# Fitting a helical minibinder to a bacterial SRPBCC family protein

The chemical problem at this site on a bacterial SRPBCC family protein was its mixed surface. Leucines, a valine and aromatic rings lay among arginines and acidic groups, spread over helices and loops. A binder had to cover the greasy parts without stranding a charge or polar group away from water. Every binding effect and structure described here came from a prediction model, not a laboratory test.

Target sequence: MDAIPASIHCASVLCAAPADRALAFLADGLELGRWALGCWQTRDAGDGVVQGHSLFDGSEGFVRPVLDAARGRVTYHVGSAPDALAPRIHATVESAPLPDTTTPGCRISLHAARTPDMDDARWLRLVRCHEVEVLLIQSLLAR

Starting 65-residue binder: MRRRRRKYDFEGFTPDELIDDLKKRIGELQERFGDSEDFDSEEAYEEFLDLLAEYKKELEKANKR

The predicted pose of the binder on its target:
């Protein structure tokens, strides 16, 4: 088993999609339900919020994605109720060329900070989920 | 701690097939802890982490095409 990750974590991939398409995909809460293991199969919950369920324990989750296109960022306000969301996770998108090609691509990164209420097990789970999730995002955008 | 090994062959799996299989395996884990009051047991947690590590490795391979 690897050492417990640092209290700031970033998982990144190169994607075969232009940066603006990647940002639109990441800001779309209904698409989020196709890659977010903690908020699966999302549906509209009003006011820019989507609702899904955790694949790990079935609990309901709510997410409001907030796009900042100028910074290439989507901030995810997450919580167990639509009126109690906090900005705990964000994604960044940077234009980047694909290796050995002139085809435009982008680098997508998921960022998280460990909060004081997360024990080692919960933090490690979040980190490992993000590492899988960027690969799901990569696959979904490659279509 | 003894870890259960599942025989599984990812040879030739596409990313879509890996995603579908991951969803199926997560669903199977949830059913095994279907009384849910023990869902956070150490063994269930270890199985989730092992599953994530396995699919990360296979997705990396499949996405390189």
């Amino acid at each position: 088993m690897d050492a417990i990750p640092a209290s700031i974590h970033c998982a990144s991939v190169l994607c075969a999609a232009p940066a603006d398409r990647a940002l639109a995909f990441l800001a779309d809460g209904l698409e989020l339900g196709r890659w977010a293991l903690g908020c699966w199969q999302t549906r509209d919950a009003g006011d820019g919020v989507v609702q899904g369920h955790s694949l790990f324990d079935g609990s309901e989750g709510f997410v409001r994605p907030v796009l900042d296109a100028a910074r290439g960022r989507v901030t995810y306000h997450v919580g167990s109720a639509p009126d109690a969301l906090a900005p705990r996770i964000h994604a960044t998108v940077e234009s980047a060329p694909l290796p050995d090609t002139t085809t435009p691509g982008c680098r997508i990164s998921l960022h998280a900070a460990r909060t004081p209420d997360m024990d080692d097990a919960r933090w490690l789970r979040l980190v490992r989920c993000h590492e899988v999730e960027v690969l799901l995002i990569q696959s979904l955008l490659a279509r | 701690m003894r870890r259960r090994r599942r025989k599984y062959d990812f040879e030739g799996f596409t990313p879509d097939e890996l995603i579908d299989d991951l969803k199926k395996r997560i669903g199977e884990l949830q059913e095994r802890f279907g009384d849910s009051e023990d869902f956070d047991s150490e063994e269930a947690y270890e199985e989730f982490l092992d599953l994530l590590a396995e699919y990360k490795k296979e997705l990396e391979k499949a996405n390189k095409r």

The binder presented two helices to the target. Each trial made several replacements in the template, meaning the best binder so far, and was compared with it.

## Trial 1: glutamine 30 to methionine, lysine 56 to asparagine

Binder Gln30, in the first helix, hydrogen-bonded to the backbone of target Leu55. Binder Lys56, in the second, formed a salt bridge with target Glu131.

From what the model said, this pair likely diminished binding greatly. The variant could not be placed reliably. Methionine lacks glutamine's amide and asparagine is short and neutral, so two polar anchors were plausibly lost together.

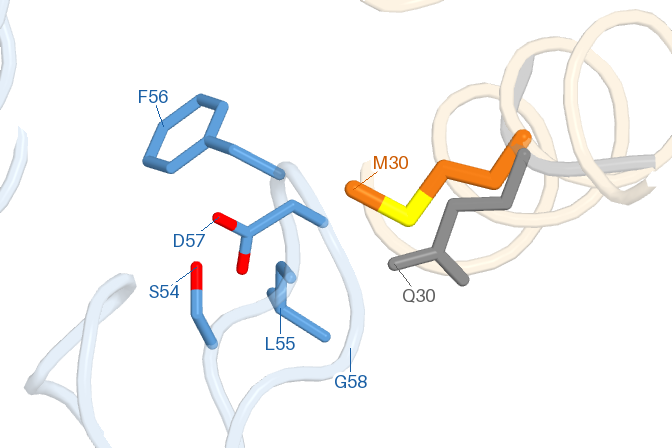
Glutamine 30 to methionine, overlaid on the template's pose near target Leu55 and Phe56, with the old side chain gray, the new one orange and target residues blue. Each close-up shows one of several predicted models, with close polar atoms joined by dashes; the discussion ignores those that don't recur across predictions.

## Trial 2: glutamine 30 to glutamate, phenylalanine 48 to tyrosine

Binder Gln30 bonded to the target's loop backbone, while Phe48, in the second helix, rested against target Phe56.

The predicted direction for binding was steeply downward, and no dependable pose emerged. Glutamate cannot donate a hydrogen bond and may have been repelled by target Asp57, though tyrosine's added hydroxyl could also have been responsible.

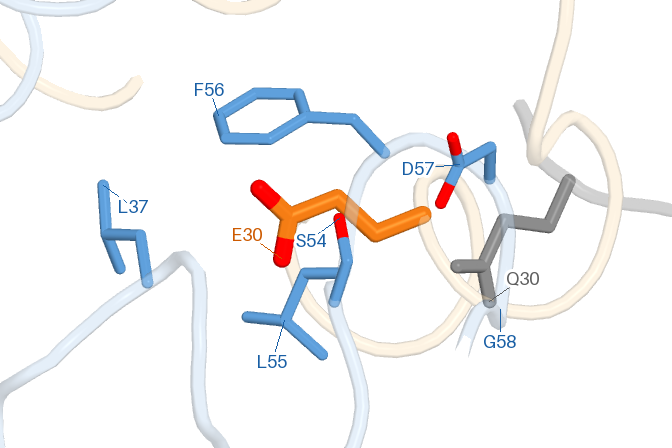
Glutamine 30 to glutamate, overlaid on the template's pose near target Leu55, Phe56 and Asp57.

## Trial 3: arginine 6 to proline, glutamine 30 to histidine, tyrosine 45 to leucine

Binder Arg6, in a loop, had no lasting target contact, and Gln30 bonded to target Leu55. Tyr45, in the second helix, lay against target Ala121 and hydrogen-bonded to its backbone.

This variant gained predicted affinity and became the template. Pro6 stayed clear of the target, His30 bonded to the backbone of target Phe56, and Leu45 gave up the hydrogen bond but touched both Ala121 and Arg125. Histidine preserved a polar link, and leucine may have suited the hydrocarbon stem of that arginine, but the credit could not be divided.

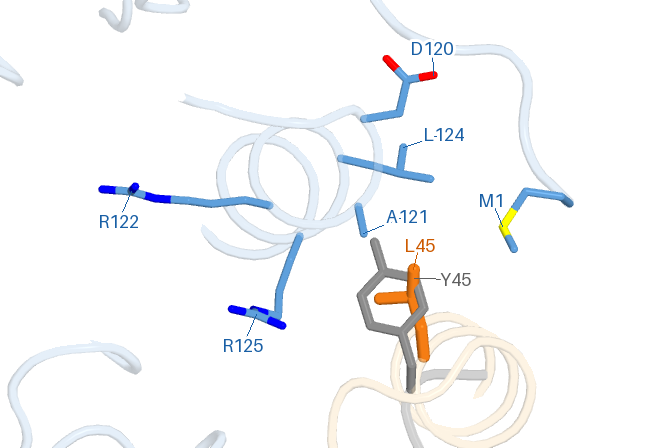
Tyrosine 45 to leucine beside target Ala121, Leu124 and Arg125.

## Trial 4: aspartate 16 to glutamine, histidine 30 to valine

In the template, Asp16 on the first helix only grazed target Arg143, and His30 bonded to the target's Phe56 backbone.

With these replacements, modelled binding was likely to be poorer. Gln16 made no persistent contact, while Val30 touched target Phe56 without a hydrogen bond. Losing that bond was a plausible cause, although a charge had also been removed at position 16.

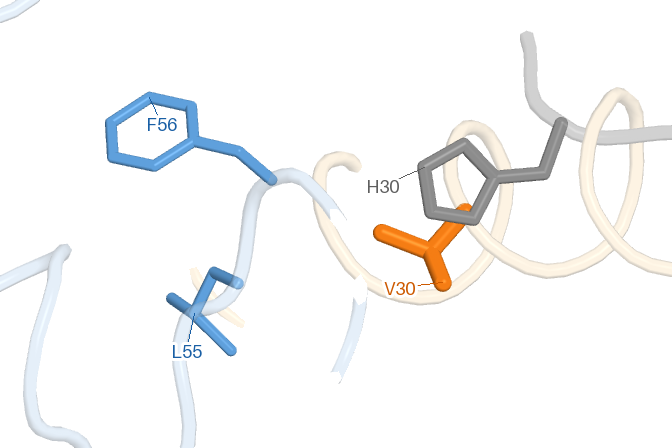
Histidine 30 to valine beside target Leu55 and Phe56.

## Trial 5: leucine 49 to tryptophan, leucine 52 to lysine

Both leucines belonged to the binder's second helix. Leu49 met target Leu124 and Arg128, and Leu52 met Arg128, Cys129 and Val132.

According to the model, the pair likely weakened binding severely, leaving the pose uncertain. Lysine would have put a positive charge into a greasy patch beside an arginine, and tryptophan may have been too bulky. Either could have sufficed.

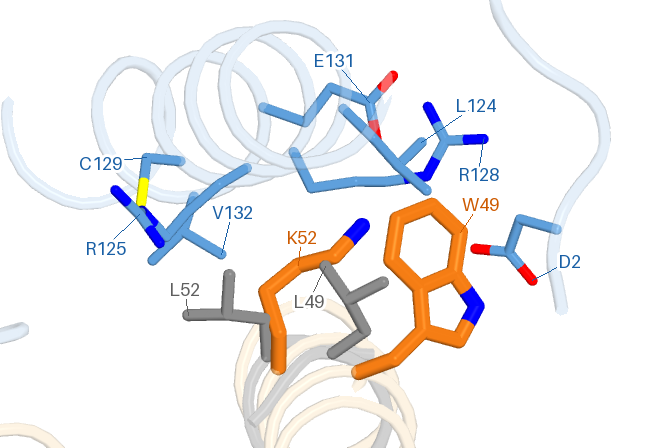
Leucine 49 to tryptophan and leucine 52 to lysine, overlaid on the template's pose near target Leu124, Arg128 and Val132.

## Trial 6: aspartate 16 to tryptophan, leucine 59 to tryptophan

Binder Asp16 brushed target Arg143, whereas Leu59, in the second helix, nestled against target Leu135 and Leu136.

In summary, predicted binding moved sharply downward, with no trustworthy complex to inspect. A large indole may not have fitted where leucine met leucine, but the tryptophan at position 16 could not be excluded as the cause.

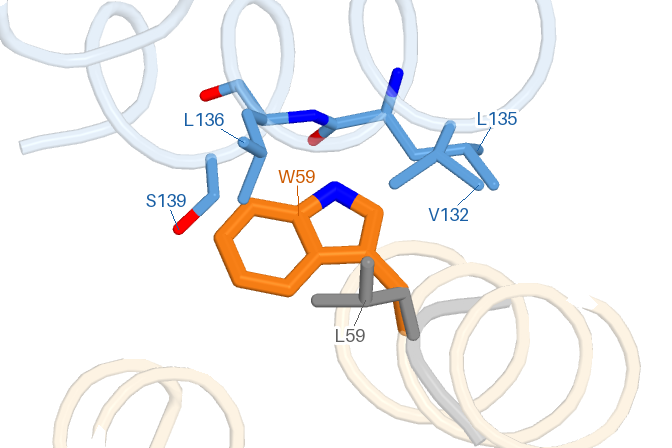
Leucine 59 to tryptophan, overlaid on the template's pose near target Leu135 and Leu136.

## Trial 7: phenylalanine 39 to histidine, glutamate 42 to aspartate, leucine 52 to phenylalanine

Binder Phe39, in the connecting loop, touched target Phe56. Glu42, early in the second helix, had no regular partner, and Leu52 lay against target Arg128, Cys129 and Val132.

The variant roughly kept its predicted affinity, so the template stood. His39 and Asp42 made no lasting contacts. Phe52 retained leucine's partners and added target Leu37 and Phe56, which binder Ile26 also reached. Position 52 evidently had room for a larger nonpolar group, whose extra packing may have offset the lost loop contact.

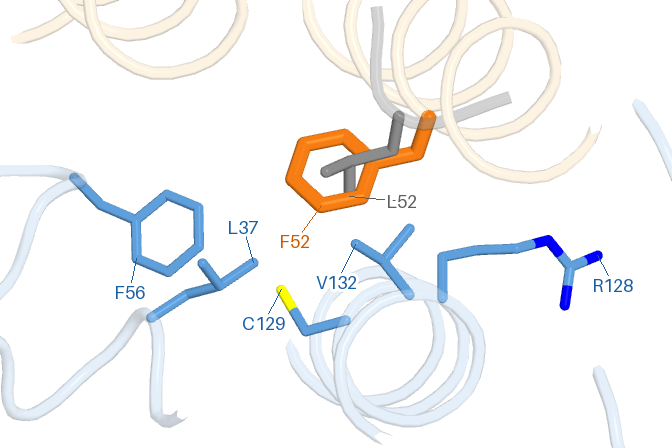
Leucine 52 to phenylalanine among target Leu37, Phe56, Arg128, Cys129 and Val132.

## Trial 8: lysine 23 to glycine, glutamate 42 to glutamine

Binder Lys23, in the first helix, lay across target Trp40 and Leu55, while Glu42 had no steady partner.

With both changes made, computed binding was likely to be comparable, and neither was kept. Gly23 scarcely reached target Leu55, and Gln42 remained free. Binder His30 picked up target Asp57, while Leu45 lost Arg125. The lysine's packing seemed dispensable in this setting.

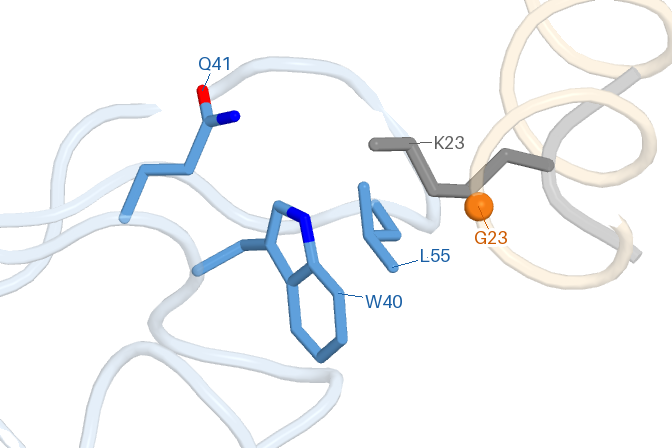
Lysine 23 to glycine near target Trp40 and Leu55.

## Trial 9: phenylalanine 39 to tryptophan, glutamate 42 to lysine

Binder Phe39 leaned on target Phe56, and Glu42 sat outside the interface.

From what the model said, these replacements likely had little effect on binding, and the template was unchanged. Trp39 touched target Phe56 and Asp57 and hydrogen-bonded to the Asp57 backbone, while Lys42 found no partner. The contacts did not explain why the added bond brought no benefit.

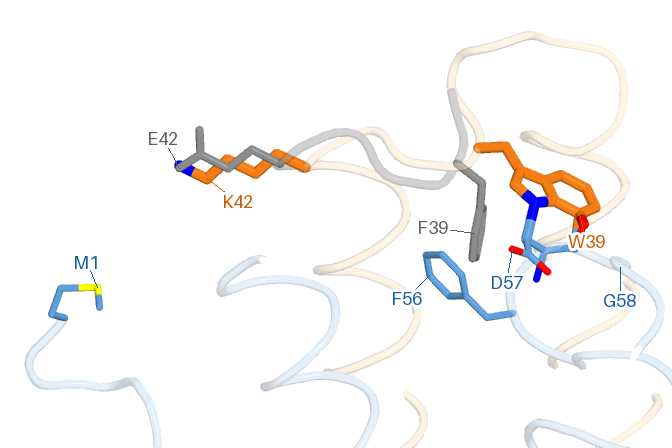
Phenylalanine 39 to tryptophan and glutamate 42 to lysine, with target Phe56 and Asp57.

## Trial 10: aspartate 16 to glutamate, leucine 22 to phenylalanine

Binder Asp16 made only glancing contact with target Arg143. Leu22, also in the first helix, had no consistent target contact.

The direction of predicted binding was upward, and this became the template. Glu16 just reached target Arg34, while Phe22 settled against target Leu37 and Leu55. A ring spanning a gap to two leucines looked the likelier contributor, although it was never tested alone.

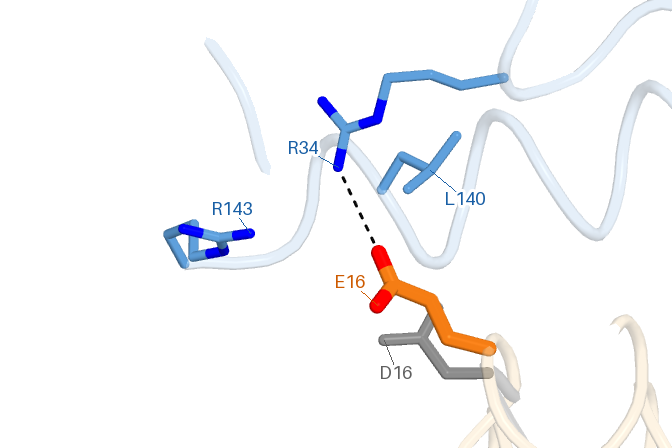
Aspartate 16 to glutamate near target Arg34, Leu140 and Arg143.

## Trial 11: phenylalanine 48 to glutamate, lysine 56 to alanine

Binder Phe48 now touched target Phe56, Arg125 and Cys129. Binder Lys56 lay along target Glu131 and Leu135, forming a salt bridge with the glutamate.

This variant lost predicted affinity. Glu48 still touched target Phe56 and formed a salt bridge with Arg125, but Ala56 only skimmed Val132 and Leu135. Binder Phe22 and Ile26 gained contact with target Phe56, and the Leu49 backbone bonded to Arg128. These gains apparently fell short of replacing the lysine's bridge, the phenyl ring's packing, or both.

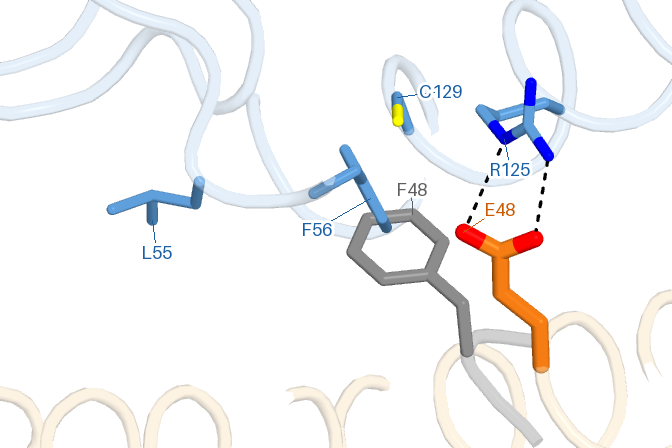
Phenylalanine 48 to glutamate beside target Phe56, Arg125 and Cys129.

## Trial 12: glutamate 16 to tyrosine, phenylalanine 48 to tyrosine

Binder Glu16 lightly touched target Arg34, and Phe48 sat among target Phe56, Arg125 and Cys129.

With two tyrosines installed, binding was expected to be poorer. Tyr16 met target Leu140. Tyr48 touched target Phe56 and bonded to its backbone, but lost Arg125 and Cys129. Satisfying the hydroxyl may have drawn the ring away from the target helix, and losing the acid at position 16 may also have mattered.

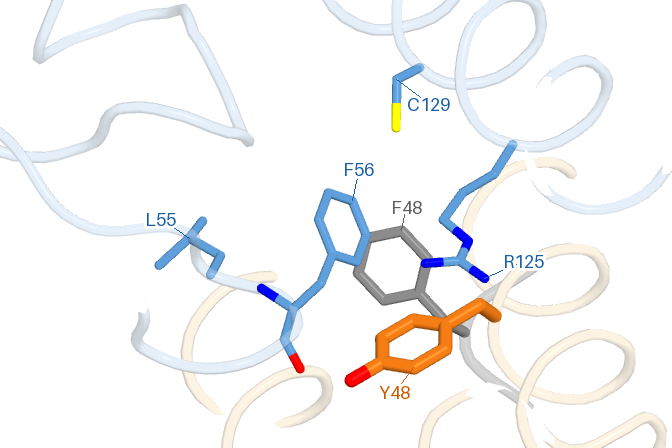
Phenylalanine 48 to tyrosine beside target Phe56, Arg125 and Cys129.

## Trial 13: phenylalanine 48 to glutamate, tyrosine 55 to leucine

Binder Phe48 contacted target Phe56, Arg125 and Cys129, while Tyr55, further along the second helix, rested on target Val132.

The model indicated that this pair likely enhanced binding, and it became the template. Glu48 again touched target Phe56 and paired with Arg125. Binder Leu55 kept the Val132 contact, which Leu52 lost, and binder Phe22, Ile26 and Leu52 all closed around target Phe56.

Trial 11 had shared both the template and Glu48, so the difference came from keeping binder Lys56, introducing Leu55, or both. Glutamate plausibly complemented the arginine while leaving room for nonpolar neighbors.

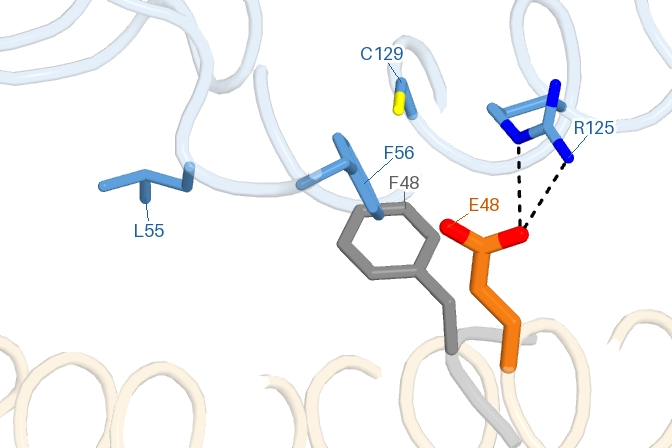
Phenylalanine 48 to glutamate with target Leu55, Phe56, Arg125 and Cys129.

## Trial 14: isoleucine 19 to valine, glutamate 60 to arginine, lysine 64 to alanine

Binder Ile19, in the first helix, touched target Trp40 and Leu136. Late in the second helix, Glu60 lay against target Leu135, and Lys64 had no stable contact.

Predicted binding showed no clear movement, so the template remained. Val19 and Arg60 kept the same partners, and Ala64 made no contact. Tolerance of the charge reversal suggested that position 60 mainly offered a hydrocarbon stem.

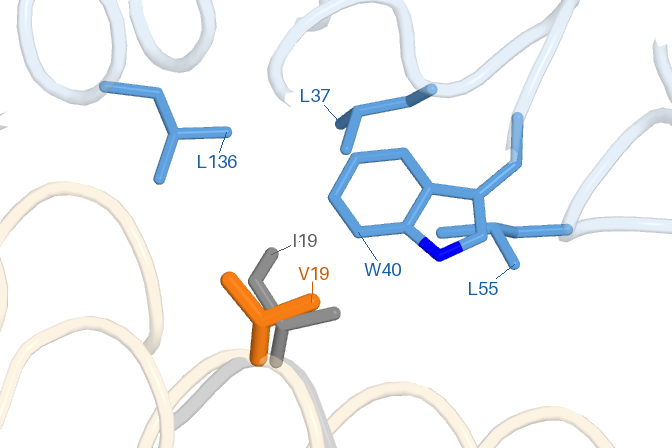
Isoleucine 19 to valine near target Trp40 and Leu136.

## Trial 15: isoleucine 26 to valine, glutamate 60 to aspartate, asparagine 63 to aspartate

Binder Ile26, in the first helix, touched target Phe56, and Glu60 touched Leu135. Asn63, near the binder's end, hydrogen-bonded to the target's Leu135 backbone and Gln138, and rested against Gln138 and Ser139.

The variant lost much of its predicted affinity. Val26 still reached target Phe56, but Asp60 hardly met Leu135 and Asp63 retained only a faint Gln138 contact. Aspartate lacks asparagine's donor group, which probably explained the missing hydrogen bonds, though the two shortened side chains may have added to the loss.

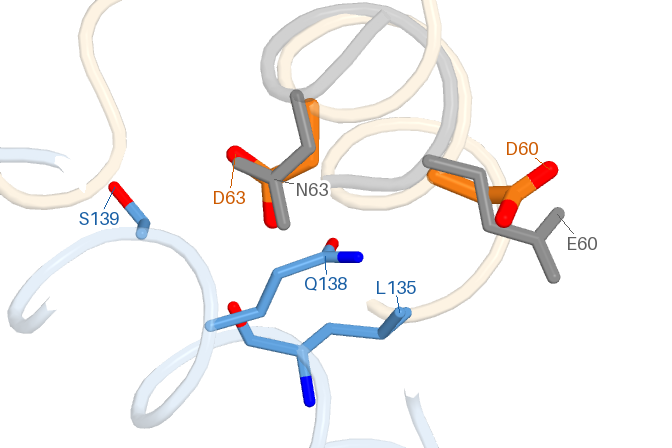
Glutamate 60 to aspartate and asparagine 63 to aspartate near target Leu135, Gln138 and Ser139.

## Trial 16: aspartate 21 to valine, serine 36 to histidine

Neither binder Asp21, in the first helix, nor Ser36, in the connecting loop, held a target contact.

With these replacements, binding was expected to be comparable, and the template stayed. Both new residues remained off the interface, which probably explained the indifference, although binder Pro15 lost contact with target Ser139.

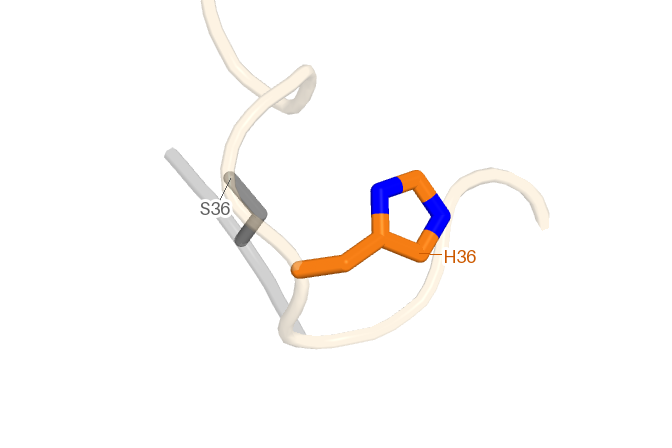
Serine 36 to histidine, with no target residue close enough to be drawn.

## What the predictions favored at this site

The best design came from trial 13. It carried Pro6, Glu16, Phe22, His30, Leu45, Glu48 and Leu55, and had a confidently modelled interface and far better predicted binding than the start.

Final binder: MRRRRPKYDFEGFTPEELIDDFKKRIGELHERFGDSEDFDSEEALEEELDLLAELKKELEKANKR

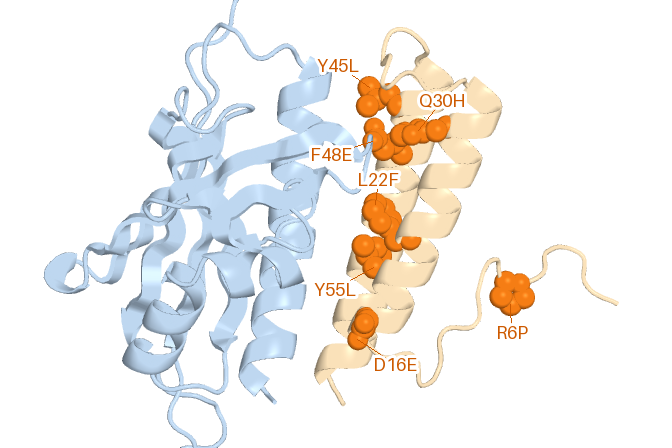
The whole final complex, with the target pale blue, the binder pale orange and side chains that differ from the start as orange spheres.

The predictions favored nonpolar binder residues at positions 22, 26 and 52 around target Phe56, leucines at 45, 49, 55 and 59 along the target's helical surface, and a branched hydrophobe at 19 by Trp40. Position 60 seemed to need length more than a particular charge.

They also favored four polar anchors on the binder: His30 to the target's Phe56 backbone, Glu48 to Arg125, Lys56 to Glu131, and Asn63 to the Leu135 backbone and Gln138. Glu48 appeared in an improved design only alongside binder Leu55 and Lys56.

Because replacements always came in groups, the cautions were inferences. The predictions argued against side chains unable to donate a hydrogen bond at binder positions 30 and 63, shortening 56 or 60, tyrosine at 48, lysine at 52, and tryptophan at 49 or 59.